Minibinder substitutions against glutathione peroxidase

Target, glutathione peroxidase: MKPLLSLLLTMSIFSTVCAEKSTLDIPLKDIDGKSTSLKAHKGKVMLVVNVASQCGLTRQYKQLQTVHSKYAKKGFTVLGFPCNQFGRQEPGSELEIKKFCSDNYNVTFPLHSKIEVNGKNAHPLYKKIKKESGGSDKISWNFEKFLLDGNGKVIKRFSPRTKPDSKEITSEIEKALN

Starting binder: SAEEILDEMDDLIESSDEELLEFFIEHGSPEVRAQAEELRRLIRAGALTPAEAEFRLNQVMSAFYQEMLARARAEQ

Computed backbone of the complex, before any changes:
């Protein structure tokens, strides 16, 4: 009786653990095409941003880099995800995007391979964080932002026009770092 | 200069839709100005959802940005 019940409980627990995939475990590719995941940033507060090189908001790379540099030593990172779904404003290759970001904005935060963020082929990361945010299922434009805690849970979602160095964003970063 | 106009745009990004559109009307080419004026009329008429207004505003802003970037490069 006890050994059989114990076996059923262990099978149930194992099944539950295997069925749940955390945000940190979702497979990613960095901008060089290398396999990675958000586990590389476990324990850091993360600002996840869909980005583009040819957008009216592209100059936000300056504020993203400023915020990254300001908080990096305190356990924070910006994470950039190039996306061509908004006005076709990220048409370049990953190599061209990487060079653009380095040459024009001295970007040192992690960049990733180009992905889709909306629609049937949206990357699993974006499907998950959009759903967890409780807001719209649609990313509205380039430079929409999600603040995640060190376990990859969504803390807050910010509109494309909310500047990365605004008090609205920096106060949430500082709060999450405490 | 076009670079100074781009810097001013950055300061206005968090402003109201109307303020940002007035900026594009003031500094944009005839084509960008026409787009910004049409969008302003539609917003004032209540003809757009907030999502539609945001999408169109971002299109106008990106068109404006591309023209100013080209102008700034020519001024170099």
């Amino acid at each position: 009786m006890k050994p059989l019940l114990s076996l059923l409980l262990t099978m149930s627990i194992f099944s539950t653990v295997c069925a749940e995939k955390s945000t940190l475990d979702i497979p990613l590719k960095d901008i060089d095409g290398k396999s990675t995941s958000l586990k590389a940033h476990k324990g850091k507060v993360m600002l996840v941003v869909n980005v583009a090189s040819q957008c009216g908001l592209t100059r936000q790379y300056k504020q993203l880099q400023t915020v990254h540099s300001k908080y990096a030593k305190k356990g924070f990172t910006v994470l950039g995800f190039p996306c061509n779904q908004f006005g076709r404003q990220e048409p370049g290759s990953e190599l061209e995007i990487k060079k653009f970001c380095s040459d024009n904005y001295n970007v040192t935060f992690p960049l990733h391979s180009k992905i889709e963020v909306n629609g049937k082929n949206a990357h699993p990361l974006y499907k998950k964080i959009k759903k967890e945010s409780g807001g719209s299922d649609k990313i509205s434009w380039n430079f929409e932002k999600f603040l995640l805690d060190g376990n990859g849970k969504v803390i807050k979602r910010f509109s494309p026009r909310t500047k990365p160095d605004s008090k609205e964003i920096t106060s949430e970063i500082e709060k999450a770092l405490n | 200069s076009a670079e100074e106009i781009l810097d001013e745009m950055d300061d206005l990004i968090e402003s109201s839709d109307e303020e940002l559109l007035e900026f594009f009307i003031e500094h944009g080419s005839p084509e960008v100005r026409a787009q910004a004026e049409e969008l302003r009329r539609l917003i004032r008429a209540g003809a757009l959802t907030p999502a539609e207004a945001e999408f169109r505003l971002n299109q106008v802003m990106s068109a404006f940005y591309q023209e100013m970037l080209a102008r700034a490069r020519a001024e170099q």

All structures and effects on binding described here came from computer predictions, not laboratory measurements.

For D10N, the model expected binding to fall sharply. D10, in the binder's first helix, had rested against the target's R59 and formed a salt bridge with it, whereas the variant could not be placed reliably on the target. Asparagine is nearly the same shape as aspartate but neutral, so the missing charge was the likely cause. The starting design remained the incumbent.

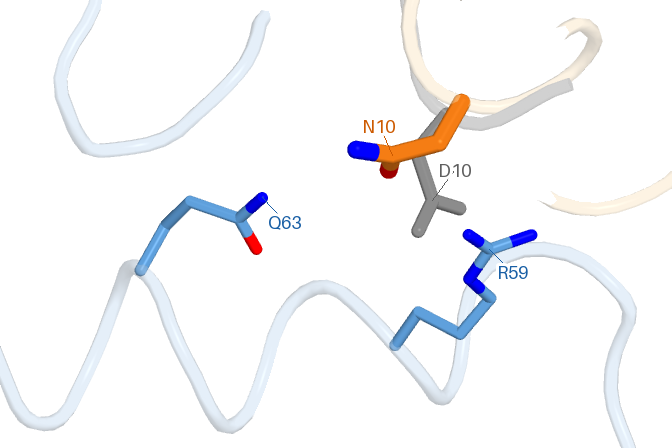
D10N beside the target's R59 and Q63, with the old side chain in gray, the new one in orange and target residues in blue. In every panel, a dashed line is a polar contact in that particular model; the text follows the consensus of the predictions, so the two can differ.

The predicted outcome of M9F/D10E was a large loss of binding, and the pair was dropped. The binder's M9 had only grazed the target's G56, and with both changes the model found no dependable binding position. Glutamate kept the charge facing the target's R59 but lengthened its reach, while phenylalanine added a rigid ring. Either could have spoiled the fit.

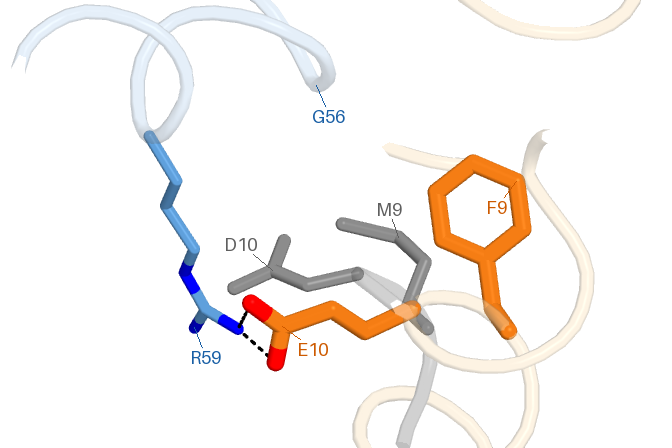
M9F/D10E with the target's G56 and R59.

The binder bearing E54Y was predicted to stick less well than the incumbent. E54, in the binder's fourth helix, had hydrogen-bonded to the target's S140. Tyrosine instead lay against the target's S140 and P160, and binder L6 settled against target R59. This extra packing apparently did not make up for removing an acid near the target's positively charged R161, and E54 stayed.

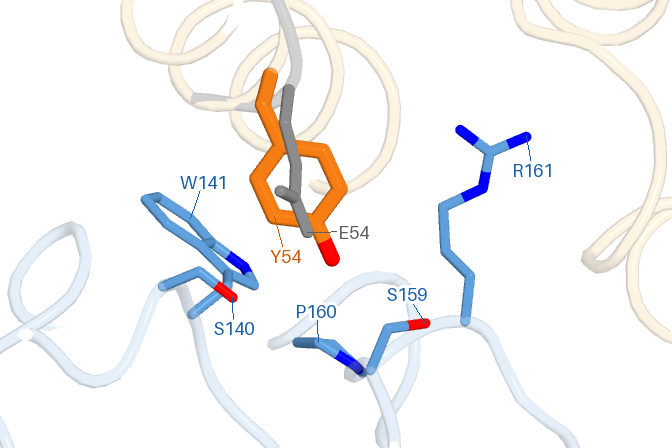
E54Y with the target's S140, W141, P160 and R161.

With L6F, the model expected binding to fall. L6, in the binder's first helix, had made only glancing contact with the target's R59, and phenylalanine pressed against it more fully. Aromatic rings often pair well with arginine, so the contacts did not explain the decline. Leucine was retained.

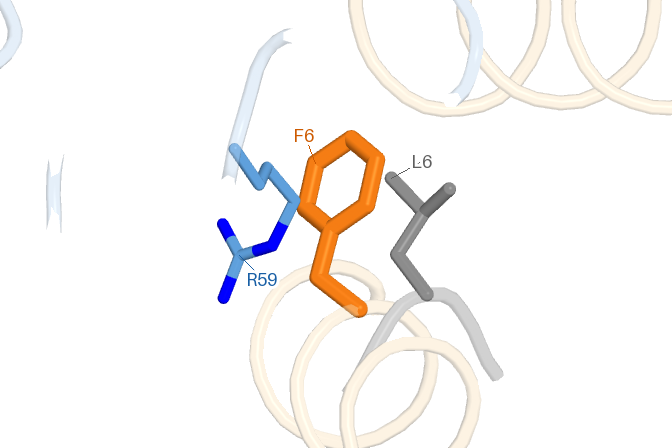
L6F with the target's R59.

E54Q/S62P brought a large predicted loss of binding and was discarded. Binder S62, in the fourth helix, had hydrogen-bonded to the target's Q89 and the backbone of its G56, and binder E54 to target S140. The variant's position on the target was uncertain. Proline lacks serine's hydroxyl and disrupts helices, making it a plausible cause, but its effect could not be separated from that of neutralizing E54.

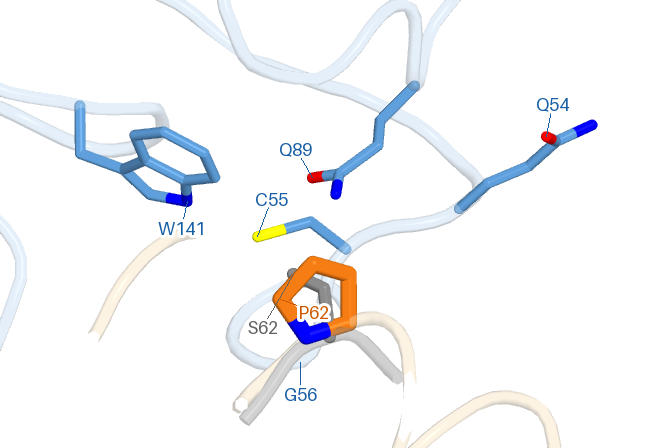
S62P, with the variant overlaid on the incumbent's pose, near the target's C55, G56, Q89 and W141.

The binder carrying E14V was expected to hold the target more weakly than the incumbent. From the loop after the binder's first helix, E14 had lain against the target's K163 and hydrogen-bonded to its backbone. Valine, short and nonpolar, merely brushed target R161. Binder S15, E54 and Q66 also lost hydrogen bonds, which seemed to outweigh new contacts such as a salt bridge from binder D11 to target K163. Glutamate stayed.

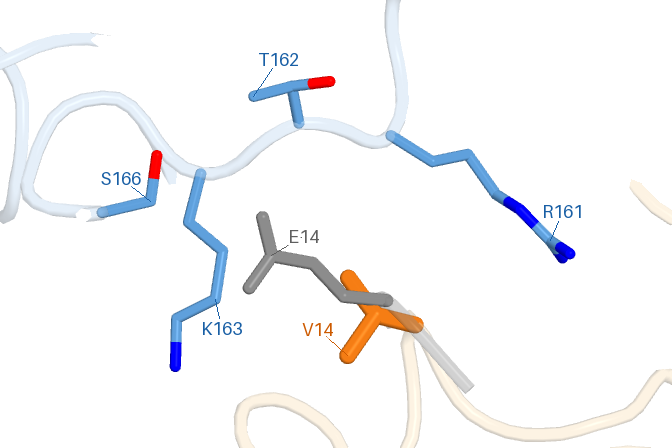
E14V with the target's R161, T162, K163 and S166.

For L6Q, the model expected a steep drop in binding, and the incumbent stood. The binder's L6 had hardly reached the target's R59, yet glutamine there left the complex without a reliable arrangement. Since phenylalanine had also fared worse, leucine's size and greasy character may have supported the binder's own fold, though the target contacts could not show this.

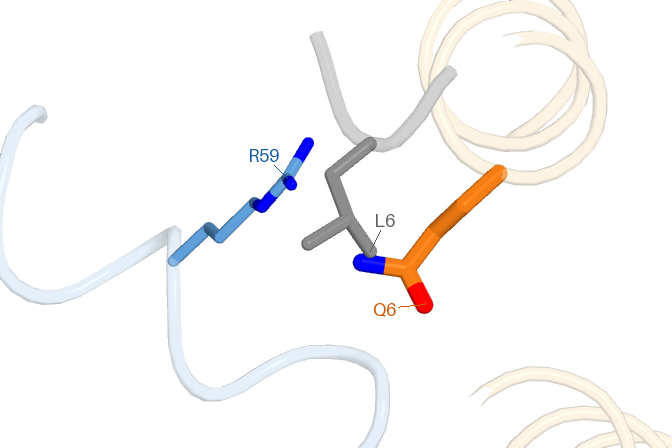
L6Q with the target's R59.

The predicted outcome of N58L was a gain in binding. N58, in the binder's fourth helix, had sat against the target's W141; leucine kept that contact and also reached the target's L57 and R161. Binder E54 traded its hydrogen bond to target S140 for a salt bridge with R161. A somewhat larger side chain probably filled the space beside the tryptophan better, and this variant became the incumbent.

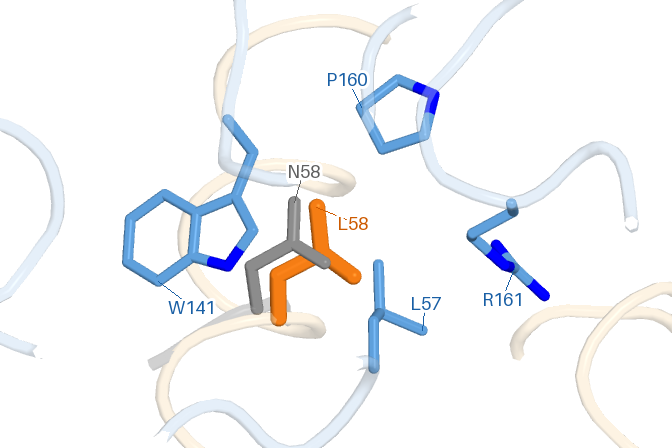
N58L with the target's L57, W141, P160 and R161.

The binder bearing S62D was predicted to stick less well than the incumbent. Aspartate kept serine's hydrogen bond to the target's Q89 and touched its W141, but lost the bond to the backbone of target G56. Among other shifts, binder L58 and M61 lost contact with target L57 and G56, respectively. The site seemed to prefer a small, neutral hydroxyl, which can both donate and accept hydrogen bonds, and S62 was kept.

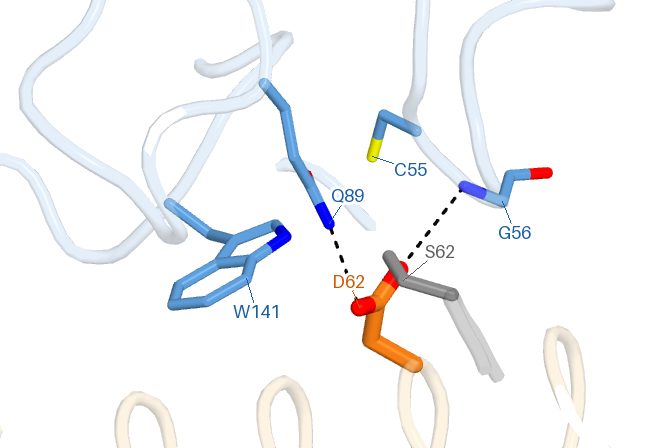
S62D with the target's C55, G56, Q89 and W141.

For Q59M, the model expected binding to rise. Both glutamine and methionine at this position in the binder's fourth helix leaned on the target's W141, and the only added contact was between binder E14 and target T162. Methionine's flexible, nonpolar side chain probably suited the tryptophan ring better than an amide did. Q59M joined N58L in the incumbent.

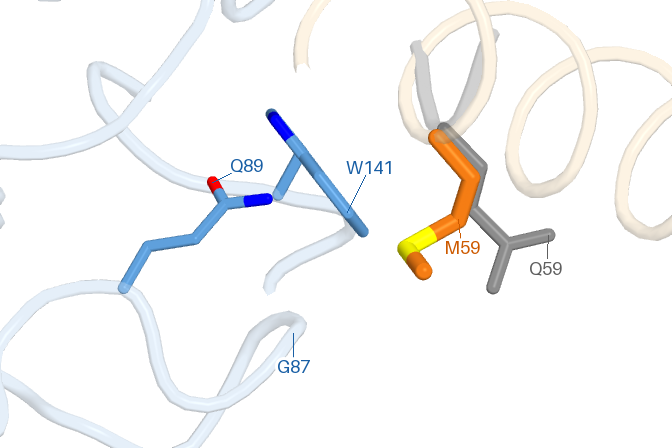
Q59M with the target's G87, Q89 and W141.

D17R/L58Q gave a predicted gain in binding, and both substitutions were carried forward. Binder Q58 gave up leucine's contact with the target's R161 but still lay against its W141 and now hydrogen-bonded to it. In the binder's second helix, D17R replaced a salt bridge to R161 with a normally unfavorable pairing of positive charges, while binder L20 moved against that arginine. The new hydrogen bond and packing may have compensated, but neither substitution was tested alone.

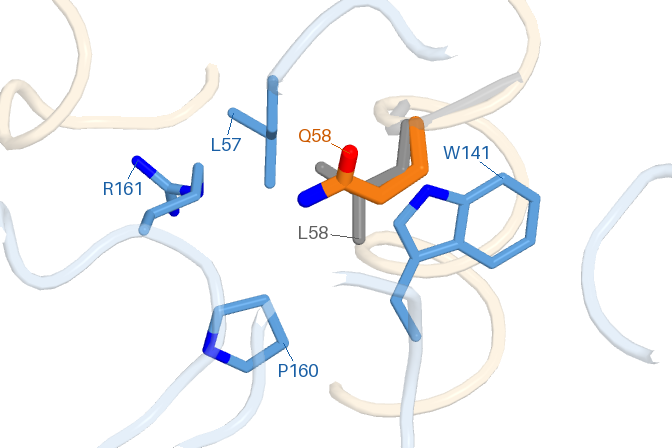
L58Q with the target's L57, W141, P160 and R161.

The binder carrying Q66G was expected to stick about as well as the incumbent, which stayed in place. Q66, in the binder's fourth helix, had hydrogen-bonded to the backbone of the target's Q54 in the starting design but by now only skimmed that residue. Glycine made no lasting contact, suggesting that the side chain had been contributing little.

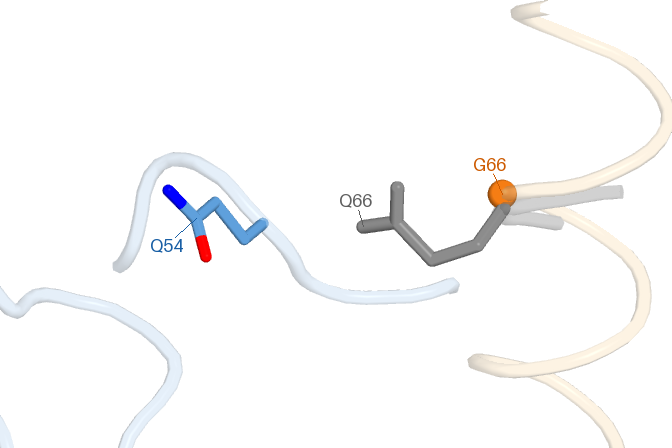
Q66G with the target's Q54.

With E3K/E14F, the model expected binding to fall steeply, and neither change was kept. Binder E3, in the first helix, had been forming a salt bridge with the target's R59, whereas lysine had no stable partner. Binder F14 spread across the target's Q60, Q63, T162, K163 and P164 but, like valine earlier, lacked glutamate's hydrogen bond to the K163 backbone. Binder S62 also lost its bond to target G56. Broader packing apparently could not replace these polar interactions, though each substitution's share was unknown.

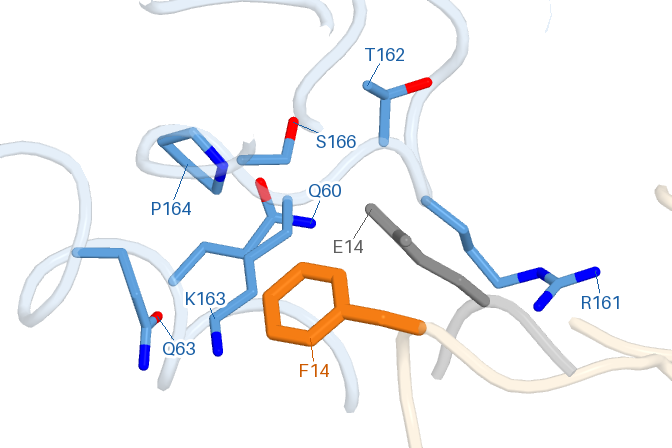
E14F with the target's Q60, Q63, T162, K163 and P164.

The predicted outcome of I13Y was no real change in binding, so I13 stayed. At the end of the binder's first helix, isoleucine had nestled against the target's L57 and R161. Tyrosine kept the L57 contact and the backbone hydrogen bond to R161, while shifting its other packing to the target's Q60 and K163. Binder D10 gained a salt bridge with target K62. The contacts gained and lost seemed to balance.

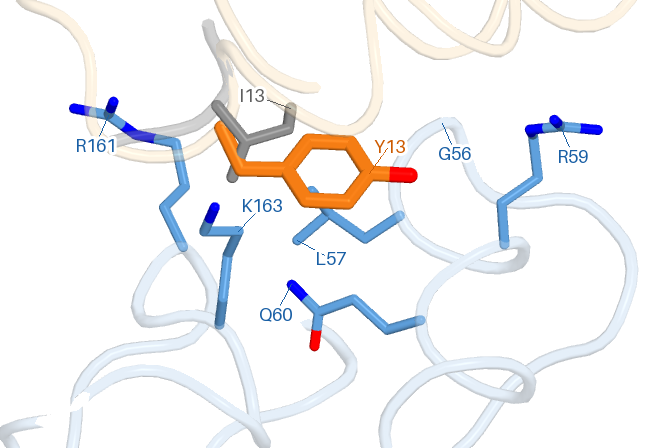
I13Y with the target's L57, Q60, R161 and K163.

The binder bearing Y65E was predicted to stick far less well than the incumbent and was set aside. Y65, in the binder's fourth helix, had covered the target's C55, G56 and R59. Glutamate touched only G56, hydrogen-bonding to its backbone, and binder L6, I13 and M61 each lost a packing contact. A small charged group was probably a poor replacement for the broad ring, even with an arginine nearby.

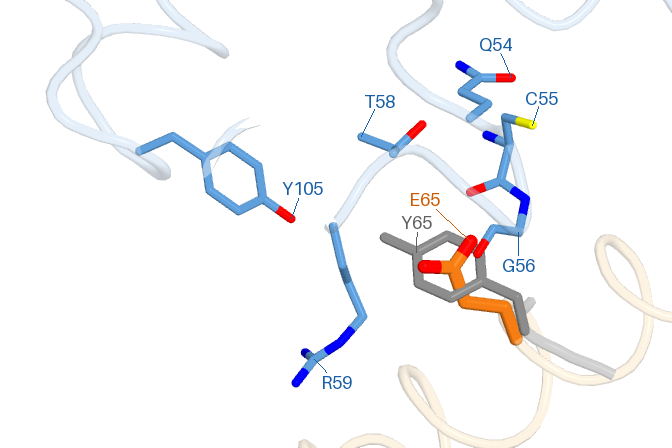
Y65E with the target's C55, G56 and R59.

The best design overall differed from the start by D17R/N58Q/Q59M. It was predicted to bind far better than the starting binder, with a confidently modelled interface.

Final binder: SAEEILDEMDDLIESSREELLEFFIEHGSPEVRAQAEELRRLIRAGALTPAEAEFRLQMVMSAFYQEMLARARAEQ

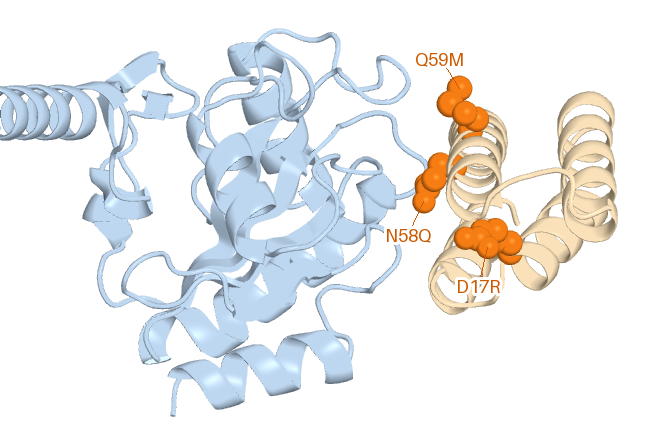
The final complex, with the target in pale blue, the binder in pale orange and side chains that differ from the start as orange spheres.

The predictions favored a binder that met the target's R59 with acids, above all aspartate at position 10, alongside E3 and D7. Around the target's W141 they favored F55, methionine at 59, and leucine or glutamine at 58, the latter tested only with D17R. Along the target's C55, G56 and L57 the binder relied on a broad ring at 65, a small hydroxyl at 62, and packing from M61 and from isoleucine or tyrosine at 13. The target's stretch from R161 to K163 was held by glutamates at binder positions 14 and 54, backbone hydrogen bonds involving I13 and S15, and packing from L20. The salt bridge from binder D17 proved dispensable in the company of Q58, as did the side chain at 66.

The predictions argued against neutralizing binder D10, replacing E14 or E54 with hydrophobic residues, putting an acid at 62 or 65, or exchanging L6 for an aromatic or polar residue. Proline at 62, lysine at 3 and M9F/D10E were also suspect, although tested only in pairs. Added contact alone did not guarantee better predicted binding, particularly when it displaced an existing polar interaction.